The starting design was a 123-residue nanobody modelled against a winged helix-turn-helix domain-containing protein. All structures and outcomes described here were computed, by predicting each complex and assessing its interface, rather than measured.

Target sequence: MANKTTQSNQILEYMRQGNSITPLEALNLFGCMRLGARIYDLSQAGHVIHREMVHDQRTGKKYASYRLLEASHA

Starting binder sequence: EVQLLESGGGEVQPGGSLRLSCAASGFTFSDKSMSWYRQAPGKQREWVSTITDLGLIGYAESVKGRFTISRDNAKNTLYLQMSSLRAEDTAVYYCATILSDNKIFTPGSYDYWGQGTLVTVKP

The predicted pose of the binder on its target:
């Protein structure tokens, strides 16, 4: 019931640590099967996110990668 | 008419520093997110950094800790301070903007691009 909110918070905290995140990472780390939906939810809550495509040379597949934009620390 | 004009490129030794500028006109600069991209010969354009109108900042992993994006809204100018330069930083550097209020930024969503300024880090 709160699984989507918990996953969104886990993903947000992971990105706040300076990490990018892909769908496979979200699945493996947090059991999140719909990273794009969680990113949309975070953007609606006011978070600003960079999305780019990462190319996996081993499989030839492309995955979205997301990274949080944050205030600069003095 | 929207115009973006990069400057400050040049040749530099490994470990050196350069500061790039992007002069913007034709829109309300302070209201818009601004980004740097770069393109090395034979490669696709690569995201470097973004700064939003509210001062939120992101960097590509390859430049994090070495490059600093900033803006001066009074001068309508975007900056990129580059330090600890390496041969792999050699590229044409472009500034770009998106005029929408998107909270998710993608490479294909940028409306305007500058002409670019060349940075060469000597081997």
């Amino acid at each position: 019931m709160a699984n989507k909110t918990t996953q969104s918070n886990q993903i947000l905290e992971y990105m706040r640590q300076g990490n990018s995140i892909t769908p496979l990472e979200a699945l493996n780390l947090f059991g999140c099967m719909r990273l794009g939906a969680r990113i949309y939810d975070l953007s609606q809550a006011g978070h600003v996110i960079h999305r780019e495509m990462v190319h996996d040379q081993r499989t030839g597949k492309k995955y979205a990668s997301y990274r949080l934009l944050e205030a600069s620390h003095a | 008419e929207v115009q973006l004009l990069e400057s400050g490129g040049g040749e530099v030794q490994p470990g050196g520093s350069l500061r790039l500028s992007c002069a913007a006109s034709g829109f309300t600069f302070s209201d818009k997110s601004m980004s740097w991209y770069r393109q090395a010969p034979g490669k696709q354009r690569e995201w470097v950094s973004t700064i939003t109108d509210l001062g939120l900042i992101g960097y590509a992993e390859s430049v994090k800790g070495r490059f600093t994006i900033s803006r001066d809204n009074a001068k309508n100018t975007l900056y990129l301070q580059m330090s600890s330069l390496r041969a792999e930083d050699t590229a044409v550097y472009y500034c770009a903007t998106i005029l929408s209020d998107n909270k998710i930024f993608t490479p294909g969503s940028y409306d305007y691009w500058g002409q670019g300024t060349l940075v060469t880090v000597k081997p």

Residues are numbered sequentially along each chain, not by an antibody scheme. The binder's CDR3 lay along a target strand, forming backbone hydrogen bonds from Lys103 to target Ile49 and from Phe105 to target Ile49 and Arg51. Between them, Ile104 reached the target helix at Ile39 and Ser43. In CDR2, Leu56 rested against target loop residues Val48, Leu69, Glu70 and Ala71, while Ile57 paired its backbone with that of Glu70. From the framework, Trp47 lay against target His50 and Arg67, and Glu61 formed a salt bridge with that arginine.

## Trial 1: Leu54Asp and Pro107Glu

Against the target, the Leu54Asp and Pro107Glu variant was predicted to perform better than the starting design, and it became the incumbent, the best design so far. CDR2 position 54 had no persistent target contact before or after. In CDR3, Pro107 had grazed target Arg51 and Glu52, whereas the glutamate made no lasting contact. The contacts do not explain the gain, and neither mutation can be credited alone.

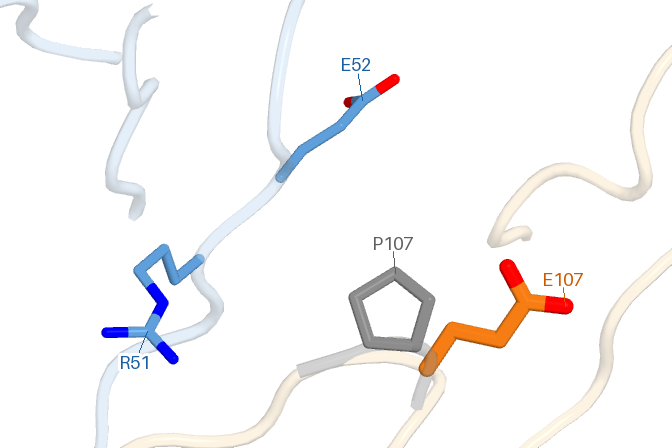
Pro107Glu near target Arg51 and Glu52, with the old side chain gray, the new one orange and target residues blue. The close-ups each come from a single predicted structure, whose polar contacts are dashed; the text counts only contacts that most of the models share.

## Trial 2: Gly58Pro

Carrying Gly58Pro, the binder was predicted to bind far worse than the incumbent. This CDR2 glycine had only brushed target Leu69, yet the variant could not be placed reliably on the target. The position may need glycine's small size or backbone freedom.

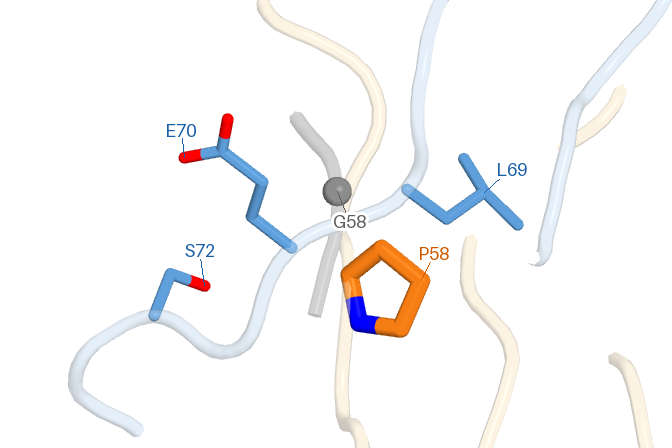
Gly58Pro with target Leu69, Glu70 and Ser72.

## Trial 3: Lys103Ser and Thr106Gly

Lys103Ser and Thr106Gly, applied together in CDR3, yielded a far looser predicted binder. Lys103 had leaned on target Ser43 and Val48, and Thr106 had hydrogen-bonded to the backbone of target Arg51. No dependable pose remained. Shortening both side chains may have removed support for the strand pairing.

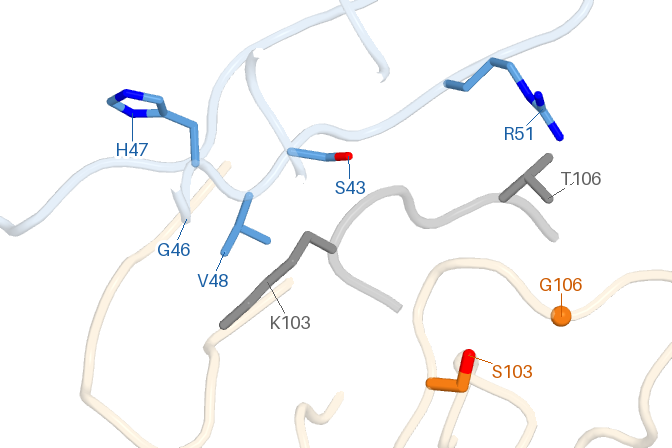
Lys103Ser and Thr106Gly, laid onto the earlier design's pose, with target Ser43, Val48 and Arg51.

## Trial 4: Gly58Met

In the computational screen, Gly58Met was predicted to weaken binding greatly. The light CDR2 contact with target Leu69 gave way to an uncertain placement of the whole binder. Methionine is flexible and lacks proline's ring, so a shortage of room seems the simpler explanation for both results.

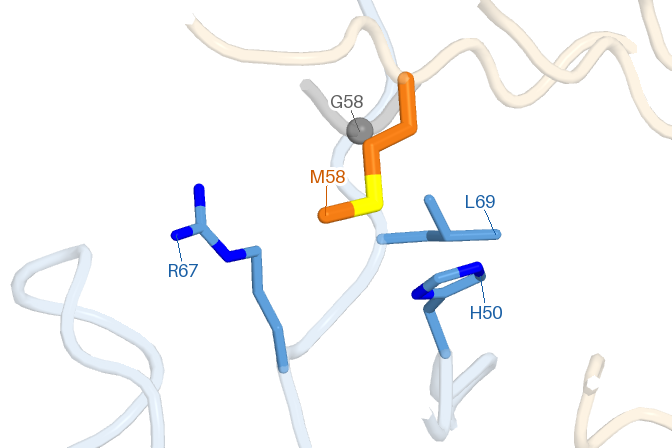
Gly58Met with target His50, Arg67 and Leu69.

## Trial 5: Gly58Phe

With Gly58Phe in place, the binder was expected to bind far worse than the incumbent. An aromatic ring might in principle suit the nearby target Leu69, but again no reliable complex emerged, consistent with crowding. Gly58 was retained.

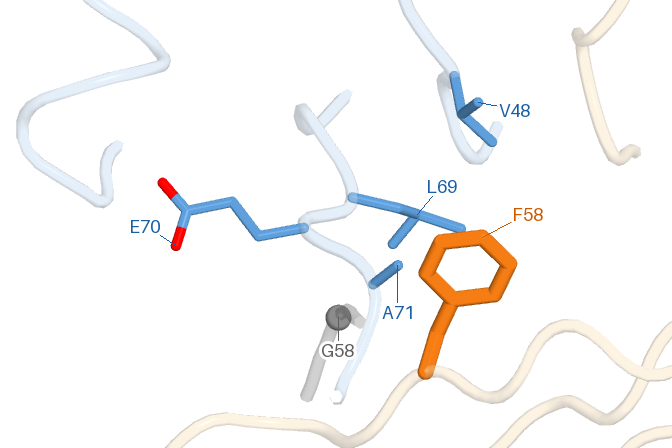
Gly58Phe with target Val48, Leu69, Glu70 and Ala71.

## Trial 6: Leu56Val

With Leu56Val, the modelled binder appeared to underperform the incumbent by a wide margin. Valine at this CDR2 position still touched target Val48, Leu69, Glu70 and Ala71, but binder Phe105 lost its contact with Leu69. The shorter, beta-branched side chain may have fitted the patch less well and disturbed neighboring packing.

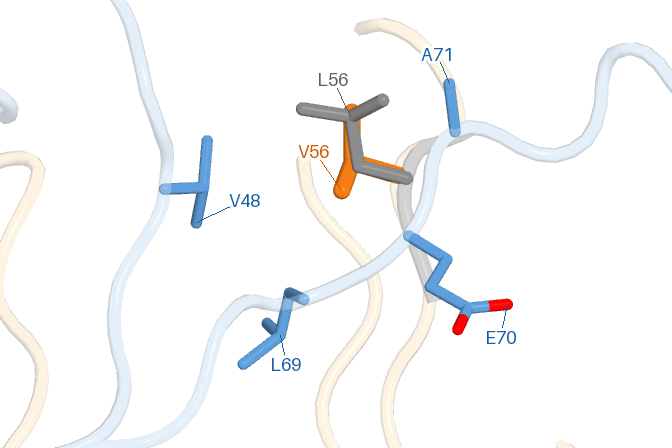
Leu56Val with target Val48, Leu69, Glu70 and Ala71.

## Trial 7: Gly108Ser

Against the target, the Gly108Ser variant was computed to perform better than the incumbent, and the mutation was carried forward. Neither residue at this CDR3 position made steady contact with the target, so the contacts offer no explanation. Serine might have restrained the loop, since it permits fewer backbone conformations than glycine.

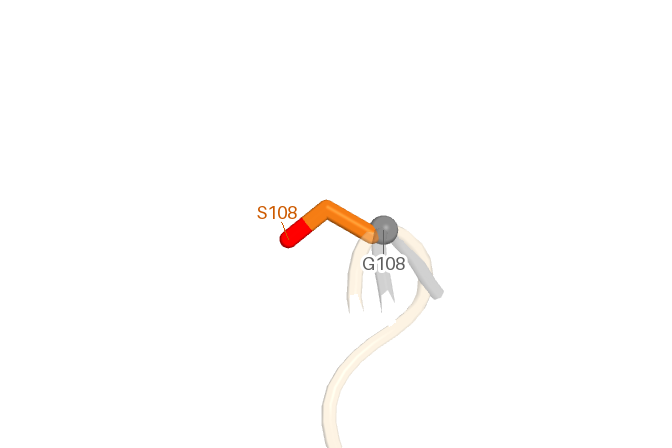
Gly108Ser, with no target residue close enough to be drawn.

## Trial 8: Thr106Asn

Carrying Thr106Asn, the binder was predicted to bind worse than the incumbent. The CDR3 threonine had both rested against target Arg51 and hydrogen-bonded to its backbone. Asparagine kept the contact but lost the bond, suggesting that its amide could not reproduce the geometry of the hydroxyl.

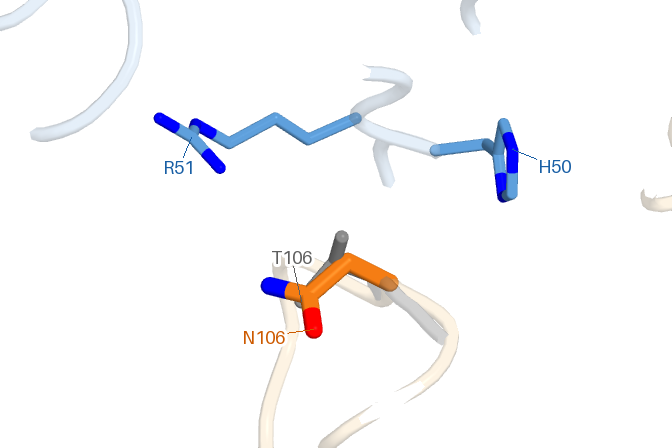
Thr106Asn with target His50 and Arg51.

## Trial 9: Gly58Val and Ile104Gln

Gly58Val and Ile104Gln together yielded a far looser predicted binder, with no trustworthy pose. Glutamine put a polar group where Ile104 had packed against target Ile39, Ser43 and Arg51. However, the earlier Gly58 substitutions had been as damaging on their own, so this trial says little about position 104.

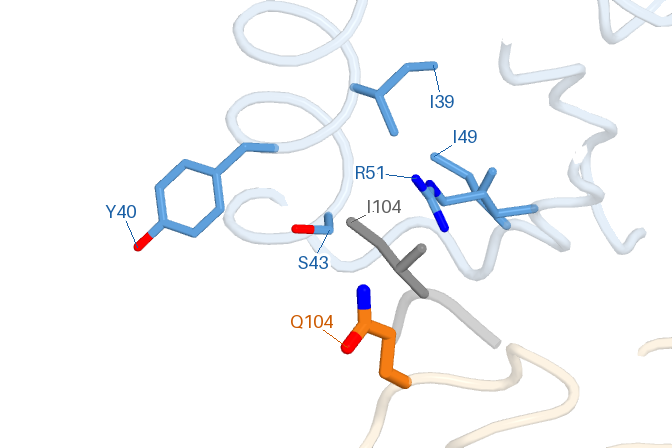
Ile104Gln, laid onto the earlier design's pose, with target Ile39, Tyr40, Ser43 and Arg51.

## Trial 10: Ile57Asn and Tyr59Arg

In the screen, Ile57Asn with Tyr59Arg was predicted to leave binding about unchanged, and the pair was not adopted. In CDR2, Asn57 preserved the backbone bond to target Glu70 and added a hydrogen bond to Ser72. Position 59 still only skimmed target Arg67, and binder Lys64 no longer sat near that like charge. These seemingly favorable changes brought no clear net benefit.

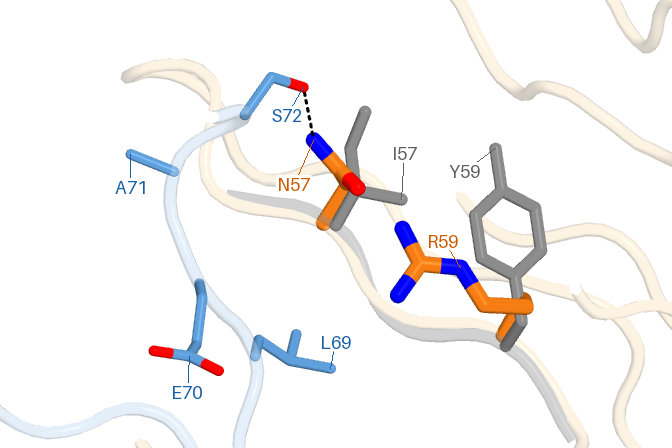
Ile57Asn and Tyr59Arg with target Leu69, Glu70, Ala71 and Ser72.

## Trial 11: Phe105Leu

With Phe105Leu in place, the binder was expected to bind better, and it became the incumbent. Leucine kept the CDR3 backbone's hydrogen bonds to target Ile49, His50 and Arg51 and the packing against Val48, while giving up Leu69. Meanwhile, binder Thr52 gained contact with target Val48, and binder Lys103 with target His47. The smaller hydrophobic side chain may have let the surrounding loops settle closer.

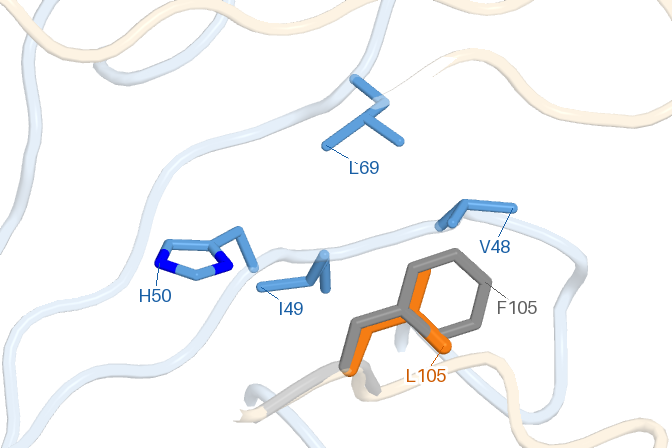
Phe105Leu with target Val48, Ile49, His50 and Leu69.

## Trial 12: Ser33Val

With Ser33Val, the modelled binder appeared to match the incumbent. This CDR1 position had no sustained target contact with either side chain, which may explain its tolerance. Serine was kept.

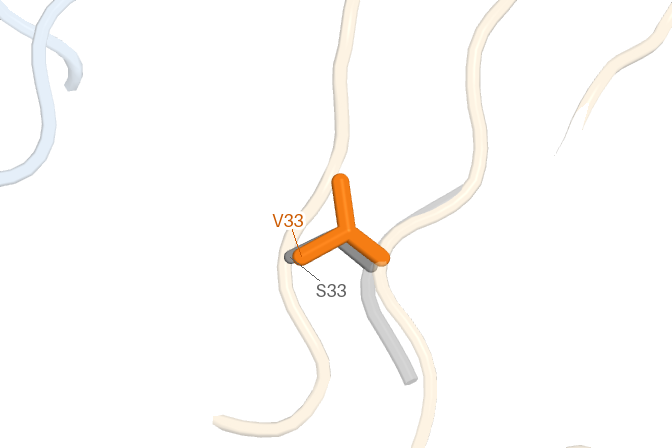
Ser33Val, with no target residue near enough to be drawn.

## Trial 13: Leu56Trp and Lys103Ile

Against the target, the Leu56Trp and Lys103Ile variant was predicted to perform far worse than the incumbent. Leu56 had covered the target patch around Leu69, and Lys103 had stretched along target Ser43, Gly46, His47 and Val48. The variant had no reliable placement. Tryptophan's bulk, isoleucine's branching and lack of charge, or both mutations could be responsible.

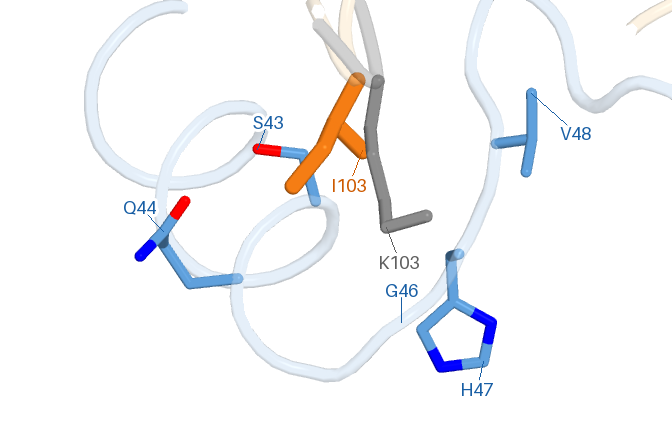
Lys103Ile with target Ser43, Gly46, His47 and Val48.

## Trial 14: Lys103Glu

Carrying Lys103Glu, the binder was predicted to bind far worse, and no convincing complex formed. Lysine had lain where the target helix ends and turns into a loop. Backbone carbonyls at the C-terminal end of a helix tend to favor positive charge, which could explain the poor result with glutamate.

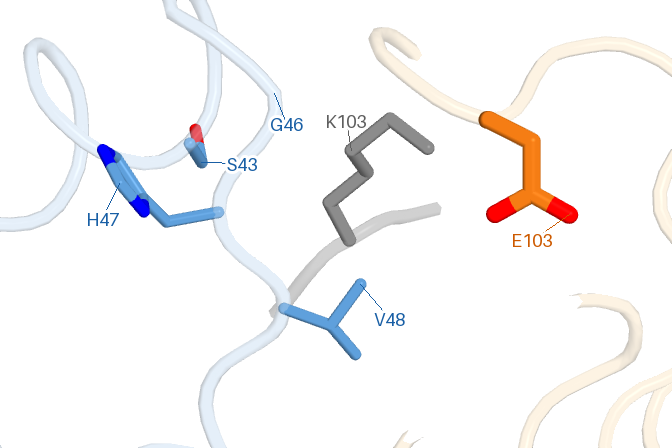
Lys103Glu, laid onto the earlier design's pose, with target Ser43, Gly46, His47 and Val48.

## Trial 15: Lys103Arg

Lys103Arg yielded a binder computed to be about equivalent to the incumbent, so lysine stayed. Arginine preserved the contacts with target Ser43, Gly46, His47 and Val48 and the backbone bond to Ile49, although binder Thr52 lost touch with Val48. This suggests that the site suits a long, positively charged side chain.

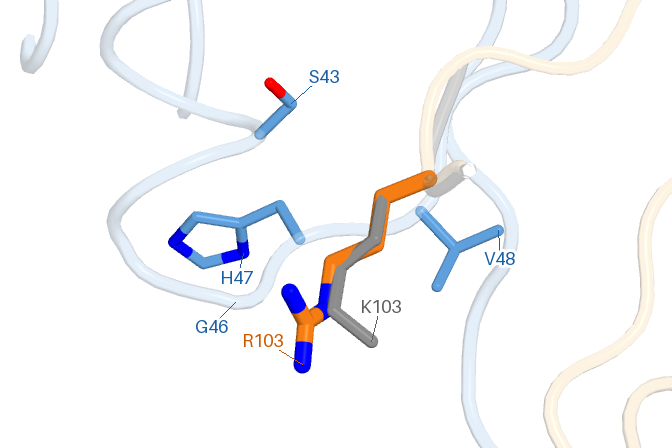
Lys103Arg with target Ser43, Gly46, His47 and Val48.

## Trial 16: Leu56Tyr and Leu105His

In the screen, Leu56Tyr with Leu105His was predicted to weaken binding. Both positions lost contact with target Val48 while keeping their other interactions, and binder Gly55 gained a backbone hydrogen bond with target Ser72. The lost hydrophobic packing probably outweighed the new bond, though the mutations' effects cannot be separated.

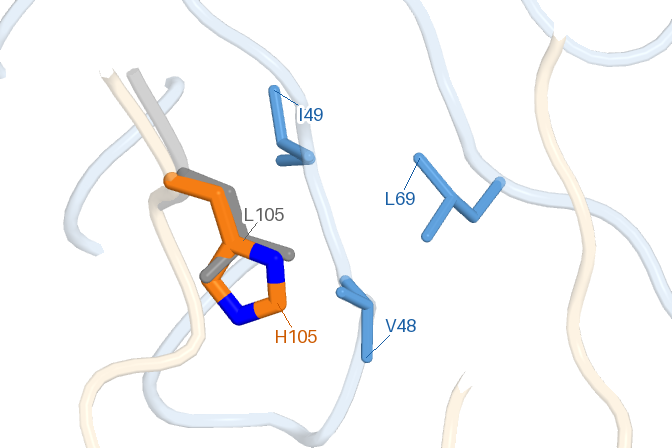
Leu105His with target Val48, Ile49 and Leu69.

## Trial 17: Leu105Val

With Leu105Val in place, the binder was expected to bind far worse than the incumbent. The backbone hydrogen bonds survived, but valine no longer reached target Val48, and binder Lys103 lost contact with target His47. Strand pairing apparently needed side-chain packing beside it.

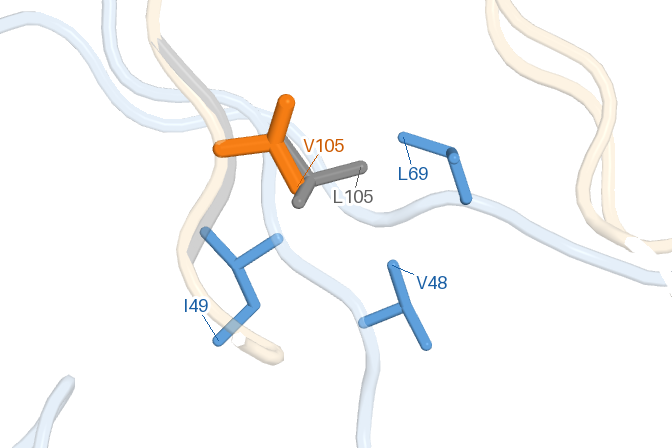
Leu105Val with target Val48, Ile49 and Leu69.

## The final design and the target's preferences

The best design was the incumbent from trial 11, carrying Leu54Asp, Phe105Leu, Pro107Glu and Gly108Ser. It was predicted to bind far better than the start, and its interface was modelled with confidence.

Final binder sequence: EVQLLESGGGEVQPGGSLRLSCAASGFTFSDKSMSWYRQAPGKQREWVSTITDDGLIGYAESVKGRFTISRDNAKNTLYLQMSSLRAEDTAVYYCATILSDNKILTESSYDYWGQGTLVTVKP

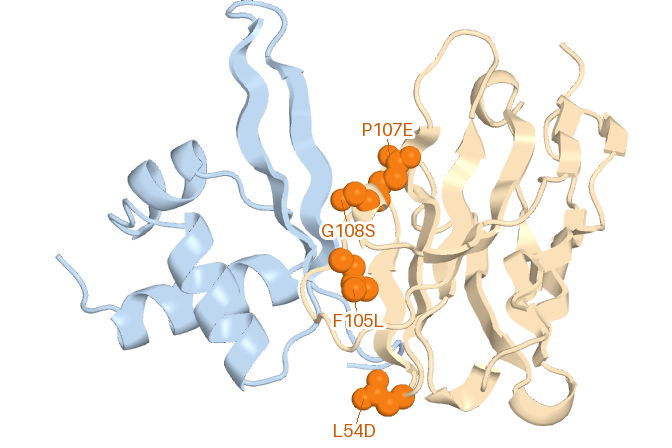
The final complex, with the target pale blue, the binder pale orange and side chains that differ from the start as orange spheres.

The predictions favored a binder that paired its CDR3 backbone with the target strand from Ile49 to Arg51 and covered target Val48 with hydrophobic side chains of the proper reach. Leucine served best among the residues tried at binder positions 56 and 105. The predictions also favored lysine or arginine at 103, a hydrogen-bonding threonine at 106 and glycine at 58. Binder Trp47, Glu61 and Ile104 kept their contacts but were never tested individually.

Away from direct contact, the predictions favored Ser108 and the combination of Asp54 and Glu107, for reasons the contacts did not reveal. They argued most strongly against adding a side chain at binder position 58, shortening leucine to valine at 56 or 105, and placing a negative charge at 103.